Designing a minibinder for a MarR family transcriptional regulator

A glycine, with no side chain to cover the helix that carries it, lay in the middle of the site on this target, a MarR family transcriptional regulator from Alphaproteobacteria. The binder was a 73-residue protein with three helices. All structures and outcomes described here were computed, and none was checked in the laboratory.

Target sequence: MQPSDASNSPEQESQNTPVLSLDQFLPYQLNFLAEEVSRSFSRIYADQFGISIPEWRVVAILGQSGTVTAKAIGLRSTMHKTKVSRAITALEDRGFVARQANSQDLRESFIELTESGKAMYRELVPQALGFNALLKSTLTENEQTVLETAFKRLHKASETFRTK

Starting binder sequence: GLSKRERRIIDRAFEALVDYYTRLAKAKNNADARKAIDDAKKKTDEYDKEDDNPLYDNILRFFDDQEKKLFGD

Computed backbone of the complex, before any changes:
Amino acid sequence: MQPSDASNSPEQESQNTPVLSLDQFLPYQLNFLAEEVSRSFSRIYADQFGISIPEWRVVAILGQSGTVTAKAIGLRSTMHKTKVSRAITALEDRGFVARQANSQDLRESFIELTESGKAMYRELVPQALGFNALLKSTLTENEQTVLETAFKRLHKASETFRTK
Amino acid sequence: GLSKRERRIIDRAFEALVDYYTRLAKAKNNADARKAIDDAKKKTDEYDKEDDNPLYDNILRFFDDQEKKLFGD
Repeated sequence: MQPSDASNSPEQESQNTPVLSLDQFLPYQLNFLAEEVSRSFSRIYADQFGISIPEWRVVAILGQSGTVTAKAIGLRSTMHKTKVSRAITALEDRGFVARQANSQDLRESFIELTESGKAMYRELVPQALGFNALLKSTLTENEQTVLETAFKRLHKASETFRTK
Repeated sequence: GLSKRERRIIDRAFEALVDYYTRLAKAKNNADARKAIDDAKKKTDEYDKEDDNPLYDNILRFFDDQEKKLFGD
């Protein structure tokens, strides 16, 4: 699939300006692949628990890190604060997370998994690990090693470009 | 797009991996973990005999790596 939302306006493209080939444009390729992979995995938790991709990301972060603030969830998930807030509220409404007072900053609550949320997390973790292993198993051993190195290099490069 | 054979291969691979991680999470000792690996390898090898596919070879290698990770060289 080659969505058009990353392109410039059609008027600019039609005025003898070279066309950007999205299938050769790494930021587009990475985002497209990430979305495909996320959608594939989401069927598992959506079918079993009716939670969305942003909600799963919140649950996964809380399961790994324990009780944290919404700001920390935003940083760890790279989601906009509005999307984080909506996901937390939806999970709270379903009884999977709870808010706790933050004595060090009364403007921001701590977020934690409830017992029901922890049970959901424990049920999903083996499935998440299995999916991850399946995905990596489509690659050869060398490809997996190269991919790990490439991710590190691209991450470092992107930090340099984002500076300051 | 996937054929029935391709879908079966992927579904079986996923099942074997999920079953392994589920058993590993419940393992009480090294013997439980070794049996989880041994059973997963046996199941994967049986699937490979039925639908010979490189995915199963890679999954068997994944289980070899798990064995090294859990129990050392």

The binder's first helix placed F14, L17, V18 and Y21 around that glycine, the target's G130. Its third helix brought L55, N58, R61 and F62 against the target's stretch from A133 to E141. Each round altered the working design, meaning the best so far, and was compared with it. All changes were to the binder.

Round 1. D45->E in the second helix was paired with D52->P in a loop. Neither aspartate had a lasting contact with the target. Predicted affinity rose, and both changes entered the working design. The new residues also stayed clear of the target, and the binder's N58 lost a hydrogen bond to the backbone of target L139, so contacts did not explain the gain. Proline may have stiffened the loop.

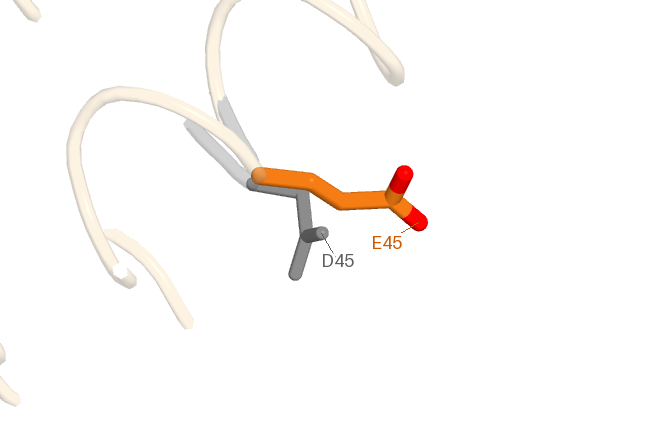
D45->E, with no target residue near enough to draw; close-ups show old side chains in gray, new ones in orange and target residues in blue. The close-ups each come from a single predicted structure, whose polar contacts are dashed; the text follows the consensus of the predictions, so the two can differ.

Round 2. N58->D and F62->E altered the third helix, where N58 hydrogen-bonded to the backbone of target S137 and F62 rested on A133. The pair was predicted to be severely damaging, and the binder could no longer be placed reliably. Aspartate lacks asparagine's hydrogen-bond donor, and both acids may have been repelled by the target's nearby E141.

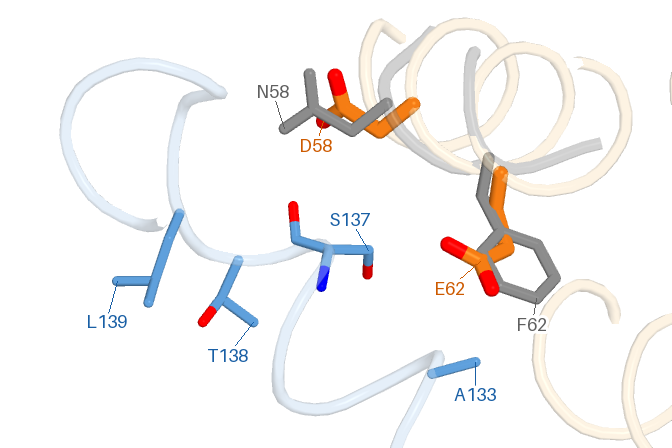
N58->D and F62->E beside target A133, S137, T138 and L139.

Round 3. L55->E came with N58->V. L55 had nestled against target L134, S137 and T138, while N58 bonded to the S137 backbone. Predicted binding was much weaker. E55 formed a hydrogen bond to S137 but gave up the leucine's packing, and V58 touched S137 without bonding. The new polar contact apparently could not cover these losses.

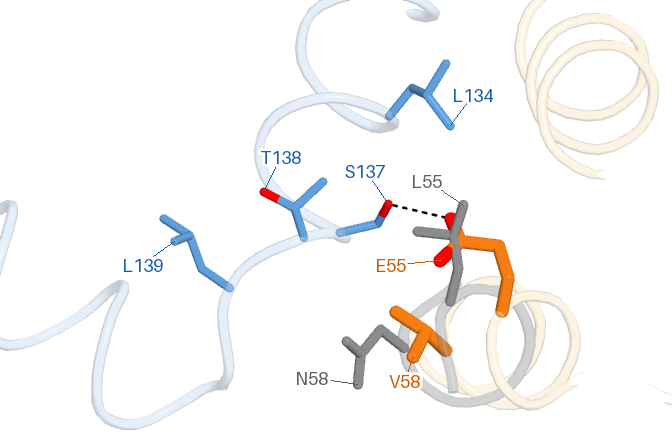
L55->E and N58->V with target L134, S137, T138 and L139.

Round 4. I10->L and L17->D modified the first helix. I10 only grazed target L134, whereas L17 covered G130, A133 and L134. The result was computed to be highly unfavorable, with no dependable binding position. Burying aspartate against this nonpolar patch would be costly, although I10->L was never assessed alone.

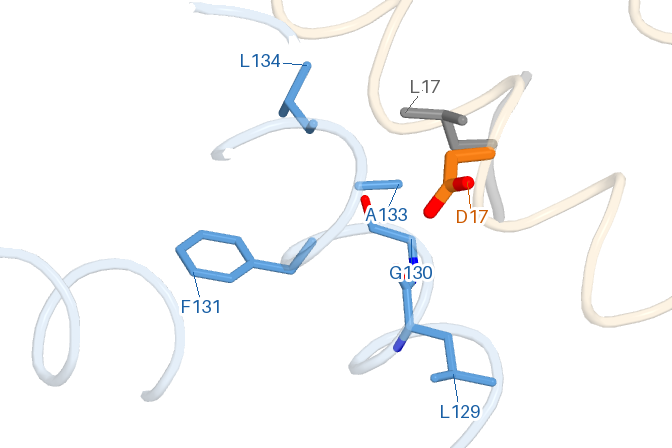
L17->D laid onto the earlier design's pose, near target G130, A133 and L134.

Round 5. N58->D returned alongside F62->H, replacing the residues that met target S137 and A133, respectively. Predicted affinity fell. H62 still lay against A133, but D58 lost the hydrogen bond and hardly reached S137, and the binder's L55 slipped off that serine too. A looser hold around S137 was the likely cause.

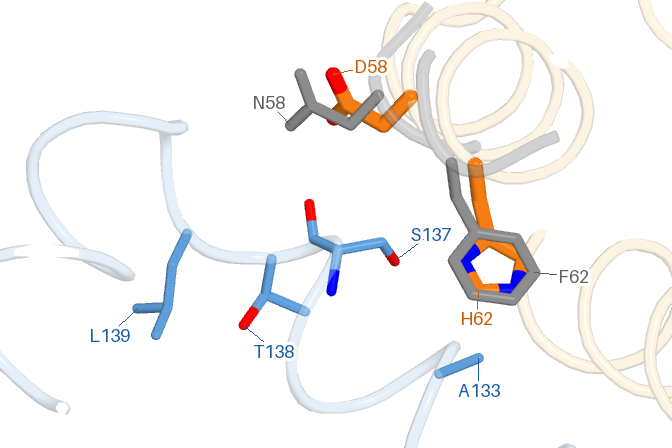
N58->D and F62->H near target A133, S137, T138 and L139.

Round 6. L17->E was combined with I59->M. L17 sat over target G130, A133 and L134, and I59, in the third helix, brushed L134 and S137. Together they were predicted to be very damaging, leaving the complex's arrangement uncertain. As in round 4, an acid on the nonpolar patch was a plausible culprit, but methionine may have contributed.

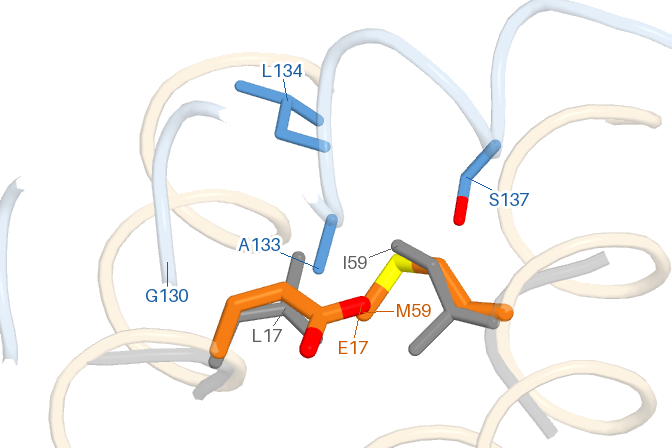
L17->E and I59->M with target G130, A133, L134 and S137.

Round 7. R61->K replaced an arginine that by now only skimmed target E141. The change was predicted to be advantageous and joined the working design. Lysine kept the positive charge near the glutamate but touched it just as lightly, so the contacts offered no clear reason for the improvement.

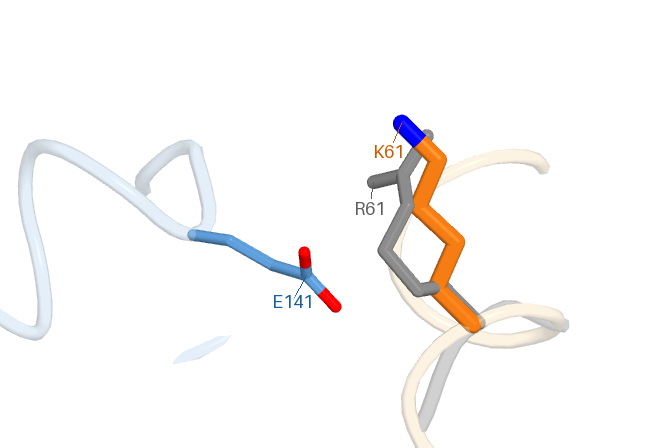
R61->K beside target E141.

Round 8. V18->M lengthened a first-helix side chain that leaned on target Q127. Predicted binding was weaker. Methionine kept that contact and added none, suggesting that compact valine already suited the space and that a longer, more flexible chain brought only a cost.

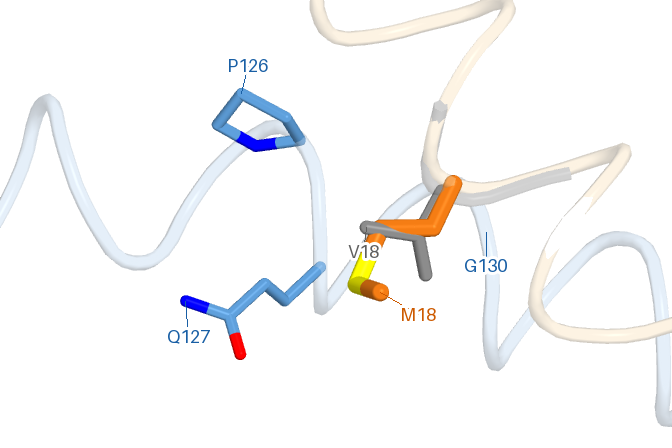
V18->M near target P126, Q127 and G130.

Round 9. V18->L and Y21->H were made together. V18 met target Q127, and Y21 spread across P126, L129 and G130. Predicted affinity fell sharply. L18 retained Q127 and H21 retained P126 and L129, but both H21 and the binder's L17 lost touch with G130. A smaller ring and a bulkier neighbor may have spoiled the close fit over the glycine.

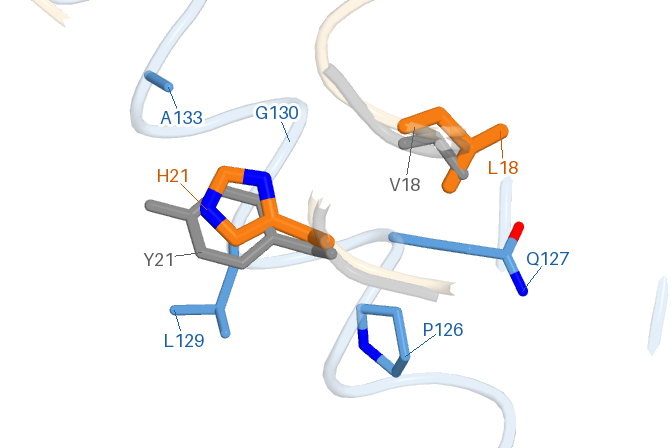
Y21->H and V18->L with target P126, Q127, L129 and G130.

Round 10. F14->Y accompanied I59->V. F14 fitted among target I44, G130, F131 and L134, while I59 just reached S137. The pair was predicted to be tolerated, with essentially no change, and was not kept. Y14 preserved the ring's contacts and added a hydrogen bond to the Q127 backbone, while V59 still grazed S137. The new bond may merely have repaid the cost of taking a hydroxyl out of water.

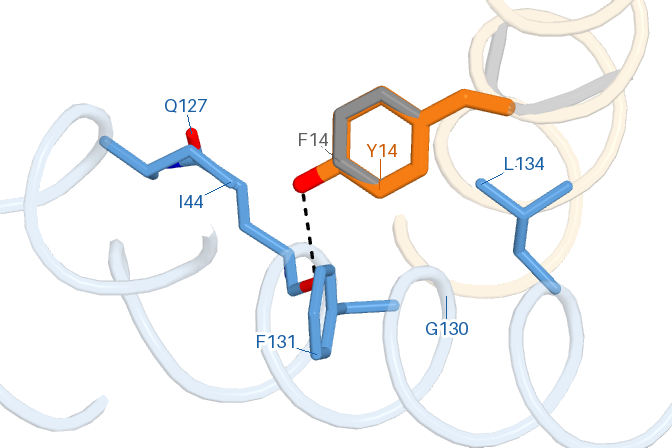
F14->Y among target I44, Q127, G130, F131 and L134.

Round 11. N58->T and I59->F changed adjacent residues, the first bonded to the backbone of target S137 and the second in faint contact with that serine. This was computed to be strongly unfavorable, and no trustworthy complex emerged. Threonine may have been too short to make the bond, or phenylalanine too large for its place.

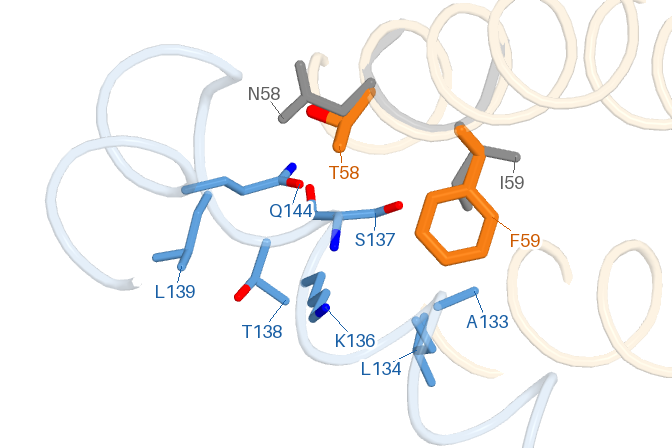
N58->T and I59->F laid onto the earlier design's pose, near target L134, S137, T138 and L139.

Round 12. I59->L swapped the isoleucine at the fringe of target S137 for its isomer. Predicted affinity declined, although leucine made the same light contact. Since valine had been tolerated in round 10, this position may prefer a side chain branched close to the backbone, perhaps for packing within the binder.

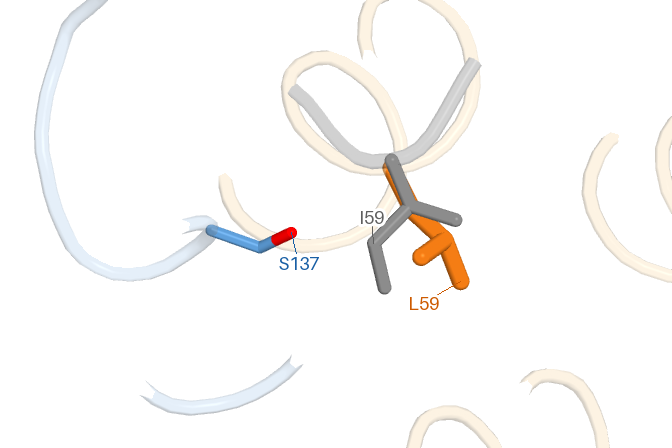
I59->L next to target S137.

Round 13. Y21->I and L55->Y touched both ends of the interface, where Y21 covered target P126, L129 and G130, and L55 met L134, S137 and T138. Predicted binding was far weaker, and the binder's placement became doubtful. Isoleucine probably could not replace a broad ring, and tyrosine may have crowded the leucine's spot, but the effects could not be separated.

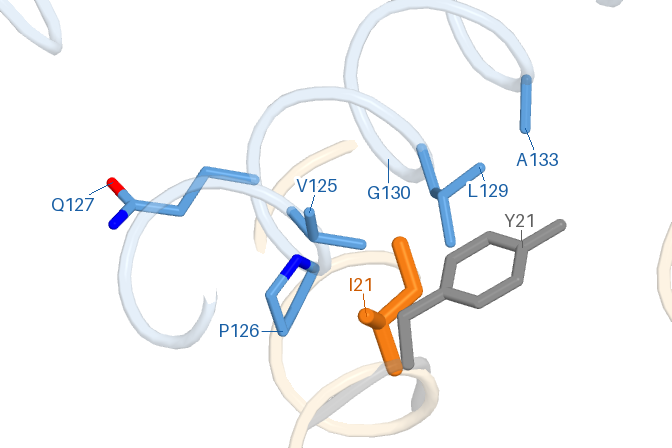
Y21->I laid onto the earlier design's pose, near target P126, L129 and G130.

Round 14. L55->Q and N58->Y replaced the leucine against target L134, S137 and T138 and the asparagine bonded to the S137 backbone. The combination was predicted to be highly damaging. Q55 hydrogen-bonded to S137 but lost the packing, and Y58 lay against S137 without bonding. This echoed round 3 with no added charge, suggesting that the lost fit mattered in itself.

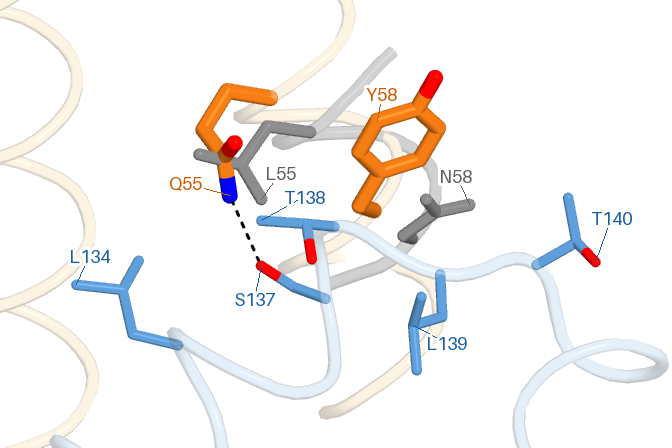
L55->Q and N58->Y with target L134, S137, T138 and L139.

Round 15. A13->P in the first helix was paired with K61->Y. A13 had marginal contact with target L134, as K61 did with E141. Predicted affinity dropped steeply, and no binding position could be assigned with confidence. Proline may have distorted the helix just before F14, while tyrosine removed a positive charge near E141.

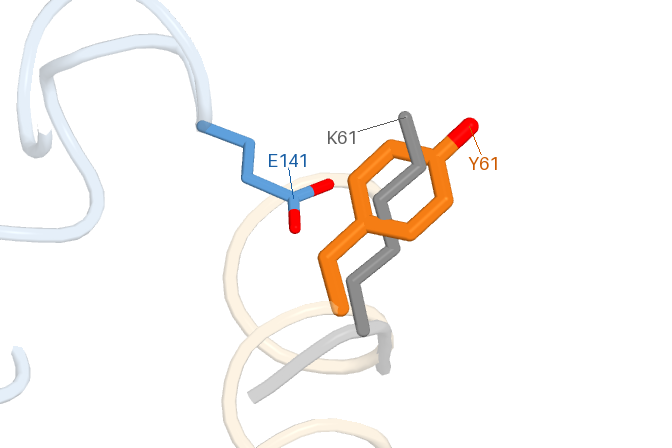
K61->Y beside target E141.

Round 16. F14->K exchanged the ring lodged among target I44, G130, F131 and L134 for a charged chain. The change was computed to be unfavorable. Lysine held on to L134 alone, probably because it could not fill this nonpolar hollow as phenylalanine or tyrosine did.

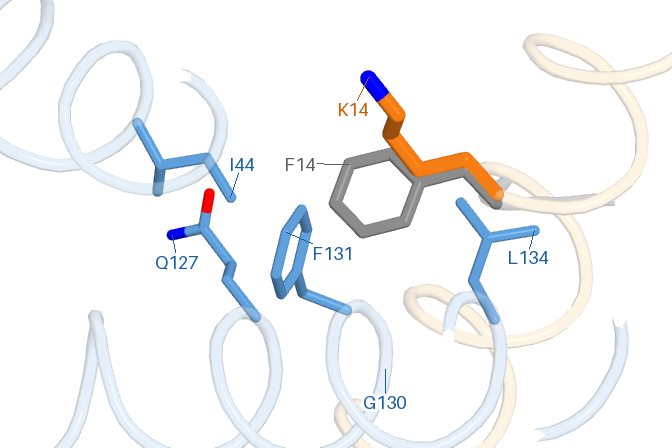
F14->K with target I44, G130, F131 and L134.

Round 17. A25->Q in the first helix came with D48->Q in the second. Neither original residue consistently reached the target. Predicted binding was stronger, and the working design took both changes. Q25 hydrogen-bonded to the backbone of target R122 and settled against P126, while Q48 remained away from the interface. The extended contact offered a likely explanation, though neither change was tried alone.

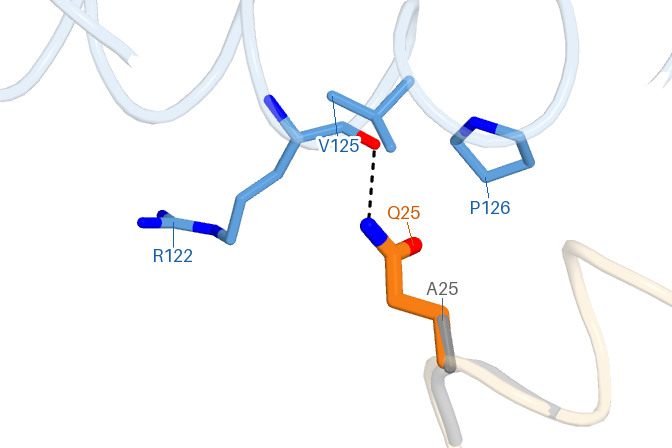
A25->Q with target R122, V125 and P126.

Round 18. D32->E and K69->E altered second- and third-helix residues that had no regular contact with the target. Predicted affinity was about unchanged, and the pair was set aside. Both glutamates stayed off the interface, consistent with their small effect. The binder's K61 formed a salt bridge with target E141, but no net benefit followed.

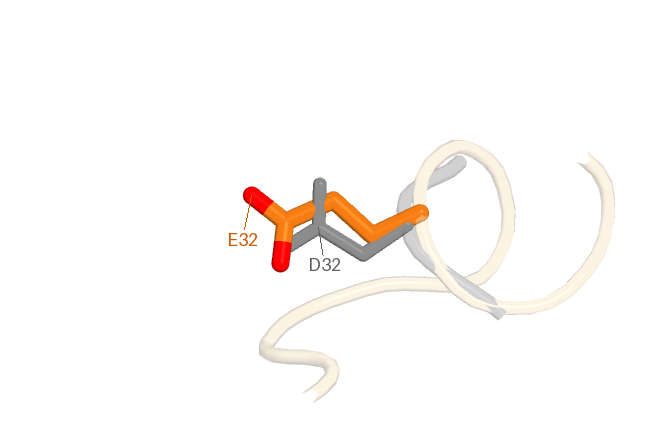
D32->E, with no target residue near enough to draw.

Round 19. I59->V and F62->H replaced the residues that brushed target S137 and rested on A133. They were predicted to be tolerated, making no real difference, and were not adopted. Both contacts persisted, the binder's K61 formed a salt bridge with target E141, and its D65 no longer sat close to that like charge. Histidine's acceptance here hinted that N58->D had caused the decline in round 5.

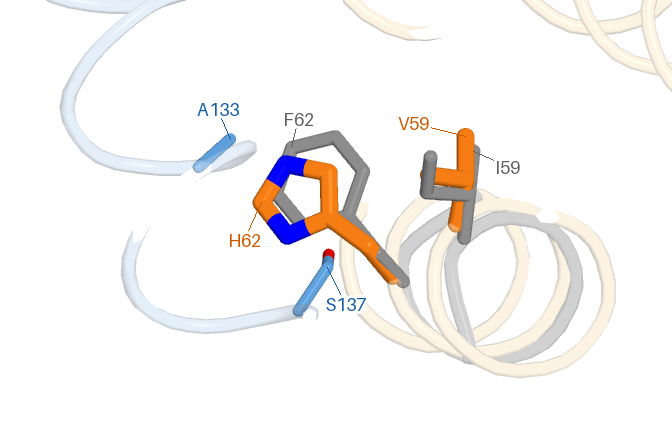
F62->H and I59->V near target A133 and S137.

The best design overall came from round 17 and carried A25->Q, D45->E, D48->Q, D52->P and R61->K. Its predicted binding was far stronger than that of the starting design. Its interface was modelled with confidence, with N58 bonded to the backbones of both target S137 and L139.

Final binder sequence: GLSKRERRIIDRAFEALVDYYTRLQKAKNNADARKAIDDAKKKTEEYQKEDPNPLYDNILKFFDDQEKKLFGD

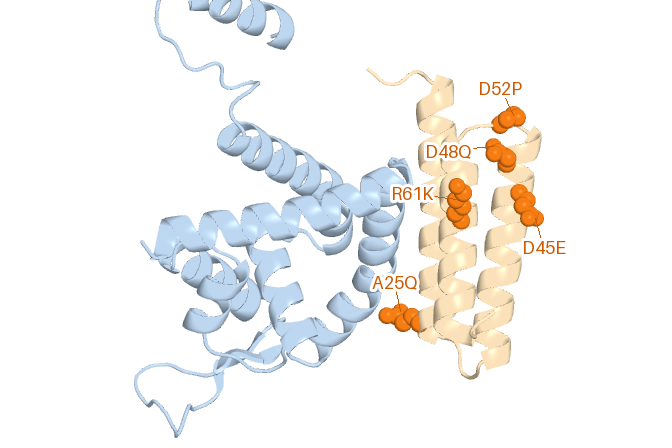
The final complex, with the target in pale blue, the binder in pale orange and side chains that differ from the start as orange spheres.

For this target, the predictions favored close nonpolar cover around G130: an aromatic ring at binder position 14, leucine at 17, compact valine at 18 and tyrosine at 21. Around target S137 they favored leucine at 55 and asparagine at 58, whose amide could bond to the backbone, with isoleucine or valine at 59 and phenylalanine or histidine at 62. At the edges, they favored lysine over arginine at 61, near target E141, and a design with glutamine at 25, reaching target R122 and P126.

The predictions argued against charge at binder positions 14 and 17 and longer side chains at 18. Designs with acids at 58 or 62, proline within the first helix, or polar replacements for L55 also fared worse, though these changes were only tried in pairs. An added hydrogen bond or salt bridge was not enough in itself, and every design computed to be better kept the original nonpolar contacts around G130 and L134.